Interviewer: The binder covers the edge and face of a beta sheet, plus a neighbouring helix, on a DUF6503 family protein from Flavobacteriaceae.

The target sequence is: MKKSILLLFILFTTNYSFSQEITGQELLEKAIQYHDPNGNWETFNSTFFVTMKTPNKPDRYSTIKIDLPNQYFQVQATQDKKITNYILDKGKCEILFNGKTPTEKEQKENSLNCDRANLYKNYYV

The starting 68-residue minibinder is: EVLFRIRLLVARDLAAGDGPPEAELVFLGVTELDPDTVVFDFEEEAADPSAPPRTLRVRMPAEDARAL

Co-folded model of the target and the binder:
Amino acid sequence: MKKSILLLFILFTTNYSFSQEITGQELLEKAIQYHDPNGNWETFNSTFFVTMKTPNKPDRYSTIKIDLPNQYFQVQATQDKKITNYILDKGKCEILFNGKTPTEKEQKENSLNCDRANLYKNYYV
Amino acid sequence: EVLFRIRLLVARDLAAGDGPPEAELVFLGVTELDPDTVVFDFEEEAADPSAPPRTLRVRMPAEDARAL
């Protein structure tokens, strides 16, 4: 009985560990190959809009532009009268805050950095 | 297929914006707003289940949604 319980525990742990070992980048690549075997994603070019509603906070309105043939990704987000632009252009990340390069204070107060955008470069550049 | 790509695009908005890209997105539905526009609705699961979750509404040209 104790050996059988240990075996069941090992089986559960192995299943969870196997799933947890796949990185987000690897999962994305596998899903793209599965869902887009003809490579249609690489020609995707669109501008679309996202509204994010967070309880007890102002709504965030984002305009997203993706132009994969030119390796271009942009998000312009407006929230609480602040306008943030994240721009990935051929592997280069640029951030604008209210139309200008953010100051060090603005970067810290608004968590403006390219760390997450750089994570996504490997999927699209 | 379309739903997965929309989740990726929303995840990029979250990653480019404020807050961590930690939340799982639950697809709530798709609506044809008009012949040229499709809307996708998503909900993020809150860490505290008693708190109301964040929601995302994606509005996209129907032509572009079909290309996904």

How do they meet?

Designer: Every structure and outcome here is computed, with no binding measurements behind it. The binder's third strand pairs with the target's strand from Phe49 to Lys53, while its first helix lies across the sheet. Each variant is compared with the parent, the best design so far.

Interviewer: Is T55I with D64N a downgrade?

Designer: Yes, a large predicted one. Both positions keep their contacts, and binder Asn64 adds a hydrogen bond to target Thr47's backbone. But the binder shifts, and its first helix loses target Ile66, Phe73 and Tyr120. Neither change clearly explains that.

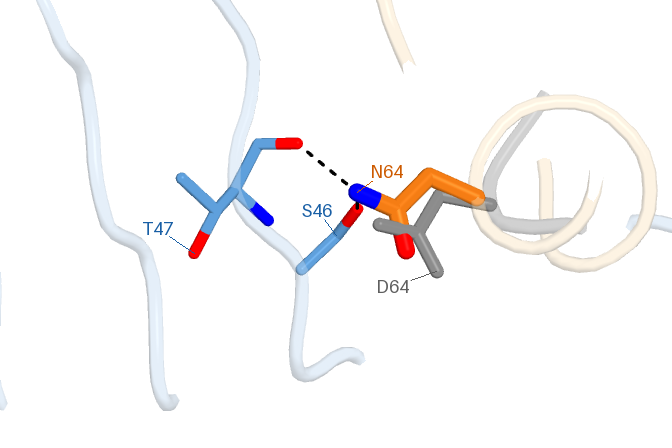
D64N beside target Ser46 and Thr47, with the old side chain gray, the new one orange and target residues blue. Dashes in these pictures mark polar contacts in a single prediction; the text goes by what most predictions agree on, which may be fewer bonds.

Interviewer: How do P53A and L68F affect affinity?

Designer: Predicted affinity decreases. Binder position 53 only grazes the target either way. At the binder's tail, Phe68 trades target Trp41 for Phe48, while binder Leu9 loses both. The larger ring may displace the helix.

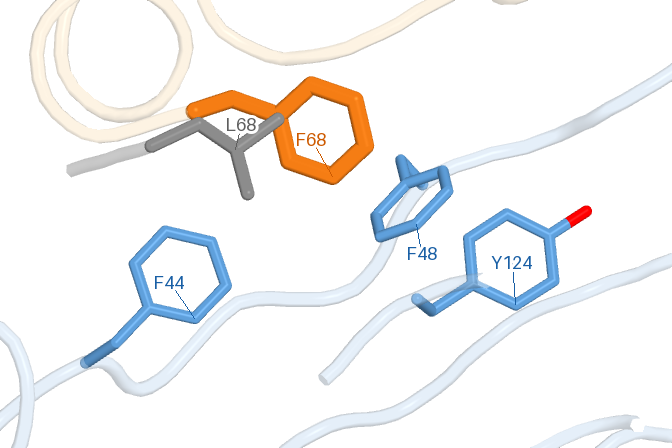
L68F near target Phe44, Phe48 and Tyr124.

Interviewer: Are E1S and A16L beneficial, detrimental or neutral?

Designer: Beneficial, by prediction, giving a new parent. The binder's first residue lets go of target His35. In the first helix, however, Ala16 reached only target Tyr86, whereas Leu16 nestles among Val75, Tyr86, Arg116, Ala117 and Tyr120. Filling that largely nonpolar hollow probably supplies the gain.

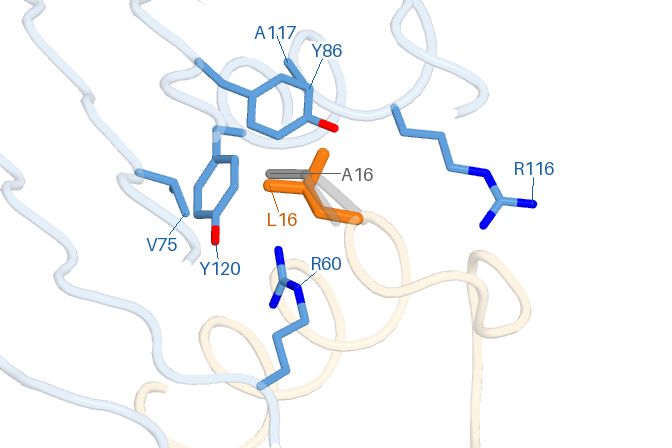
A16L among target Arg60, Val75, Tyr86, Arg116, Ala117 and Tyr120.

Interviewer: Would R54I with A67H raise or lower binding?

Designer: Probably neither, in the model, so the parent stays. On the binder's pairing strand, Ile54 rests against target Met52 and Thr54 as arginine did, suggesting the charge is dispensable. Binder His67 remains peripheral.

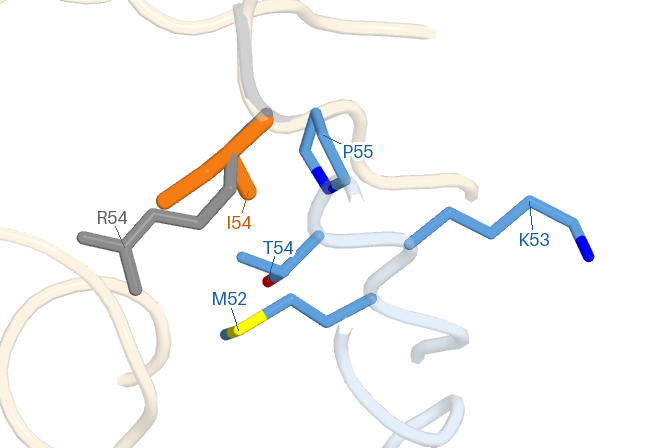
R54I beside target Met52, Lys53, Thr54 and Pro55.

Interviewer: Would G17P with M60G be a step down?

Designer: Yes, a steep predicted drop. Glycine removes the binder side chain that leaned on target Phe48, and proline may strain the first helix's end. The binder moves, and its Leu9 loses target Phe48 and Ile66. Either change could be responsible.

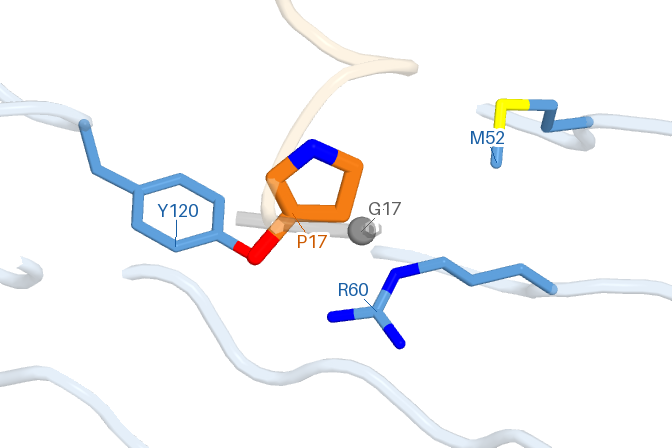
G17P near target Met52, Arg60 and Tyr120.

Interviewer: What do L9R and R54K do to affinity?

Designer: Modelled affinity falls sharply. Binder Leu9 sat against target Phe48, Ile66 and Tyr123; arginine finds no stable contact, presumably because charge suits that oily patch poorly. Binder Lys54 also loses target Met52, and the binder repositions.

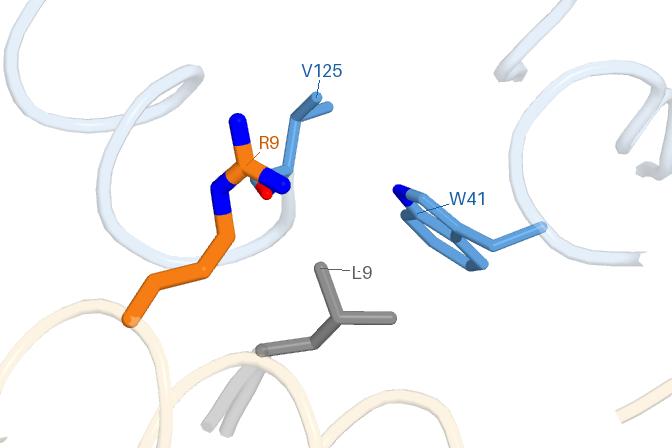
L9R with target Trp41 and Val125.

Interviewer: Which label fits L16A with R54Y?

Designer: Detrimental, as predicted. Binder Tyr54 preserves the contacts with target Met52 and Thr54, but Ala16 vacates the hollow, making only a backbone hydrogen bond to target Arg60. That supports the case for leucine.

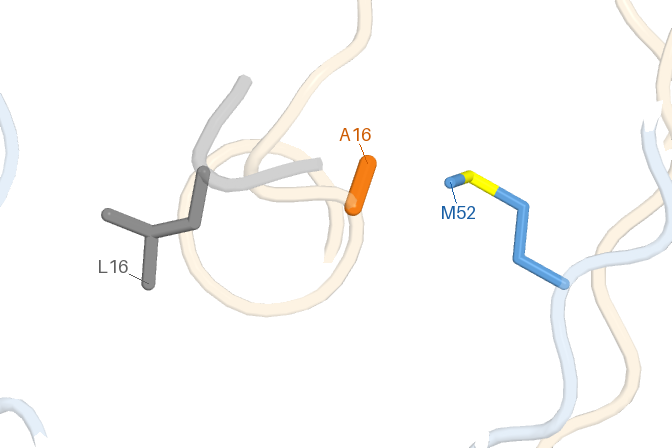
L16A with target Met52.

Interviewer: Should binding rise or fall with R54S and V58W?

Designer: It is expected to fall a long way. Binder Ser54 hydrogen-bonds to target Thr54 but no longer reaches Met52. On the same strand, Trp58 adds target Val50 to Phe48, while binder Leu9 loses Phe48, which suggests crowding.

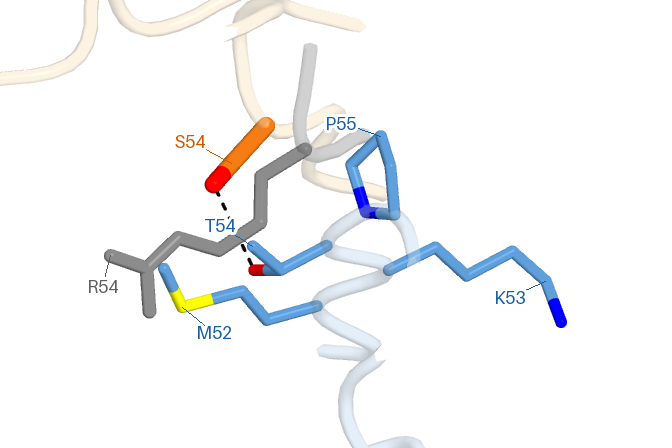
R54S beside target Met52, Lys53, Thr54 and Pro55.

Interviewer: Are D13G, A15E, T55D and R57Q together a downgrade?

Designer: Yes, a predicted downgrade. Binder positions 15, 55 and 57 retain their backbone hydrogen bonds. In the first helix, though, glycine gives up Asp13's salt bridge to target Arg60, hydrogen bond to Ser62 and contact with Ile64, plausibly the main cost.

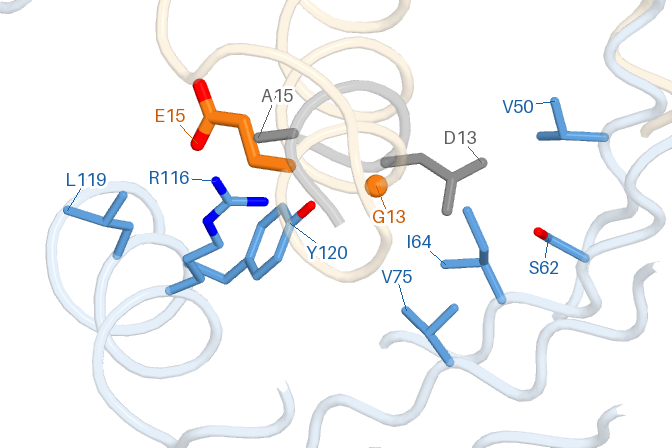
D13G and A15E near target Val50, Ser62, Ile64, Val75, Arg116, Leu119 and Tyr120.

Interviewer: What is the effect of R5Y with R54Y?

Designer: There is no discernible effect on computed affinity. Early in the binder's helix, Tyr5 keeps target Trp41 and adds a hydrogen bond to Asp36. Binder Tyr54 keeps target Met52 and Thr54 and adds Pro55. These extra contacts at the margins apparently buy little, and the parent stands.

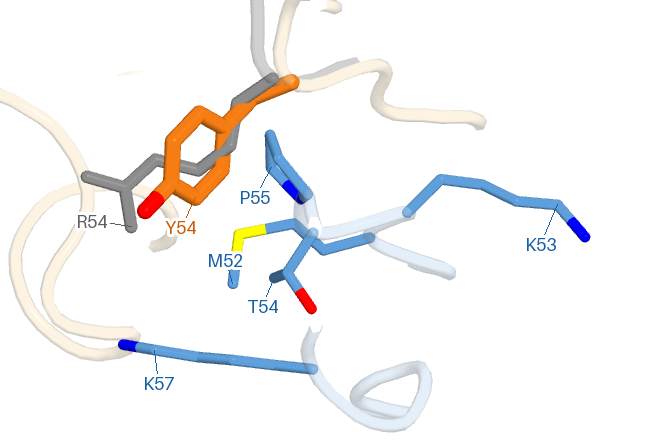
R54Y beside target Met52, Lys53, Thr54, Pro55 and Lys57.

Interviewer: How would you label L9I, R54N, V58F and R59W?

Designer: Strongly detrimental, in the prediction. Binder Ile9 keeps target Phe48 and Ile66 and gains Ile64, but loses Tyr123. Binder Trp59 still lies on target Phe49. As with serine and tryptophan earlier, binder Asn54 loses target Met52 and Phe58 adds bulk beside Phe48. That repeated pairing is suspect, though neither change is isolated.

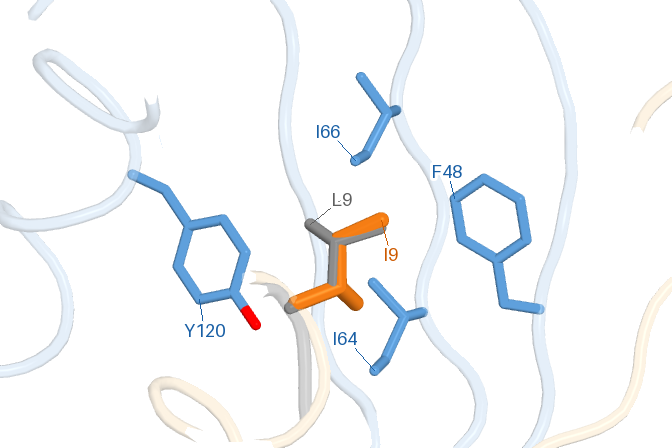
L9I among target Phe48, Ile64, Ile66 and Tyr120.

Interviewer: Would R5Y, L9M, G17D and P52F raise or lower binding?

Designer: Predicted binding stays about level, so the parent remains. Binder Met9 loses target Tyr123 but covers Trp41, Phe48 and Ile66, so a flexible nonpolar chain seems acceptable. Binder Tyr5 again reaches target Asp36, and Phe52 takes over proline's contact with target Pro55. Binder Asp17's new salt bridge to target Lys57 brings no evident net gain.

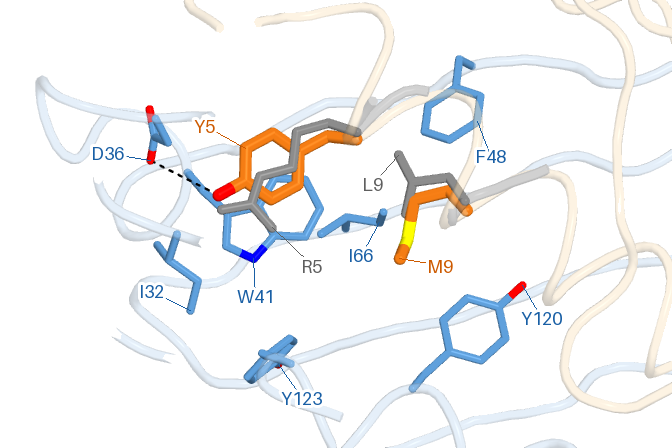
L9M and R5Y near target Ile32, Asp36, Trp41, Phe48, Ile66, Tyr120 and Tyr123.

Interviewer: Do R5F, L8S, L16S and V58I set the design back?

Designer: Yes, according to the model. Binder Ile58 holds on to target Phe48, but the helix loosens at three points: position 5 leaves target Trp41, position 8 leaves Tyr123, and small, polar Ser16 scarcely enters the hollow. Those losses probably underlie the binder's shift.

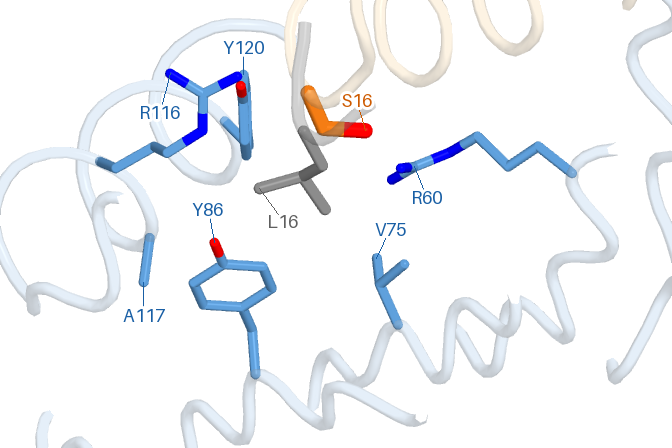
L16S among target Arg60, Val75, Tyr86, Arg116, Ala117 and Tyr120.

Interviewer: How does affinity respond to T55Y and R57H?

Designer: Predicted affinity hardly moves, and neither is kept. These binder positions pair with target Lys53 and Thr51 through the backbone, which likely explains the tolerance, and tyrosine merely adds side-chain contact with Lys53.

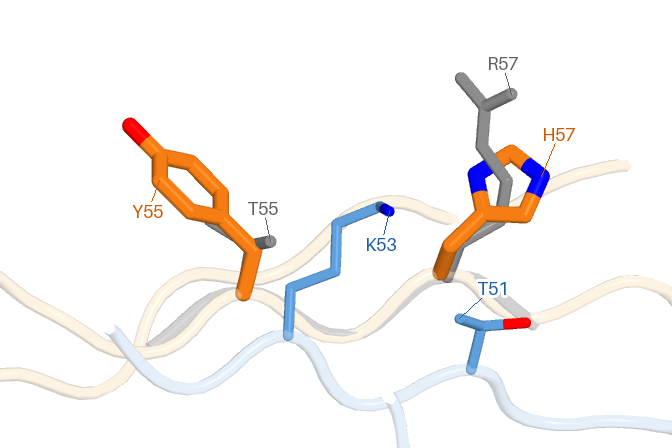
T55Y and R57H beside target Thr51 and Lys53.

Interviewer: Are S1Y, R5T, D18A and R59K helpful, harmful or neutral?

Designer: Harmful, as modelled. Binder Tyr1 gains target Pro37, Thr5 keeps Trp41, and position 18 stays marginal. Binder Lys59 maintains strand pairing but no longer lies against target Phe49's ring. That loss may matter, but the cause is uncertain.

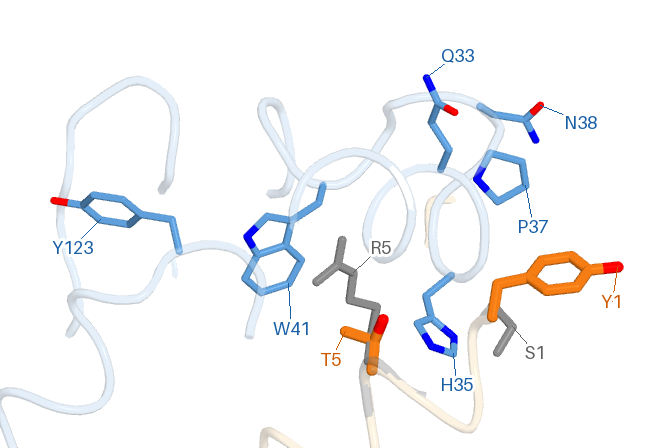
R5T and S1Y near target Gln33, His35, Pro37, Asn38, Trp41 and Tyr123.

Interviewer: Would R12A, D13Y, A15N and G17L raise or lower binding?

Designer: Raise it, the predictions say, and all four helix changes are kept. Binder Tyr13 spreads over target Val50, Ile64 and Val75 while hydrogen-bonding to Arg60 and Ser62. Binder Asp18 takes over the salt bridge to target Arg60. Where glycine offered almost nothing, Leu17 meets target Arg60, Val75, Ala77 and Tyr86. Binder Asn15 adds a hydrogen bond to target Arg116's backbone and touches Leu119, while Ala12 gives up Leu119 and Tyr123 but keeps Tyr120. Broader nonpolar coverage probably helps, though no single change can take the credit.

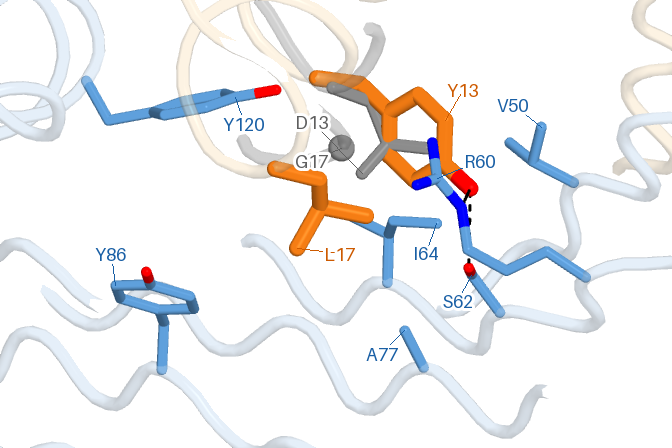
D13Y and G17L among target Val50, Arg60, Ser62, Ile64, Ala77, Tyr86 and Tyr120.

Interviewer: Which design is best overall?

Designer: That one, combining E1S, R12A, D13Y, A15N, A16L and G17L. It is predicted to bind far better than the start, with a confidently modelled interface.

Its sequence is: SVLFRIRLLVAAYLNLLDGPPEAELVFLGVTELDPDTVVFDFEEEAADPSAPPRTLRVRMPAEDARAL

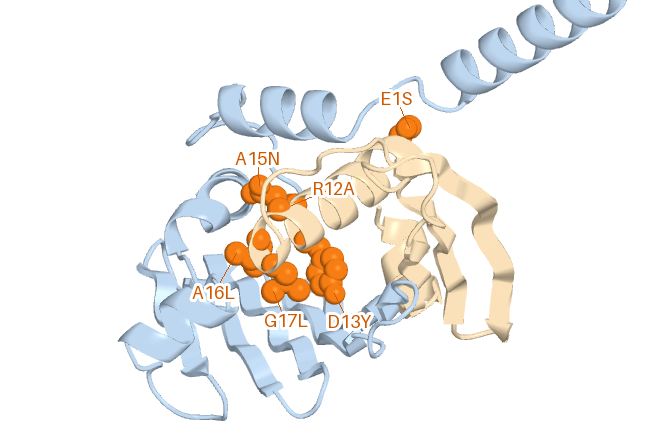
The final complex, with the target pale blue, the binder pale orange and side chains differing from the start as orange spheres.

Interviewer: What does this target want from a binder?

Designer: The predictions favor a helix that fills the space between the target's sheet and helix. That means leucine at binder position 16, in the hollow by target Val75, Tyr86 and Tyr120, ideally with tyrosine at 13 and leucine at 17. Position 9 suits leucine or methionine against target Phe48, and position 8 a nonpolar chain against Tyr123.

They also favor backbone pairing through binder positions 55, 57 and 59. Alongside it, keep a side chain at 54 that reaches target Met52, compact Val58 and Met60 against Phe48, and Arg59 over Phe49.

Avoid charge at binder position 9, small side chains at 13, 16 and 60, and large rings at 58 or 68, remembering that these all came with other changes. Extra contacts at the rim seem to offer little compared with filling the central hollow.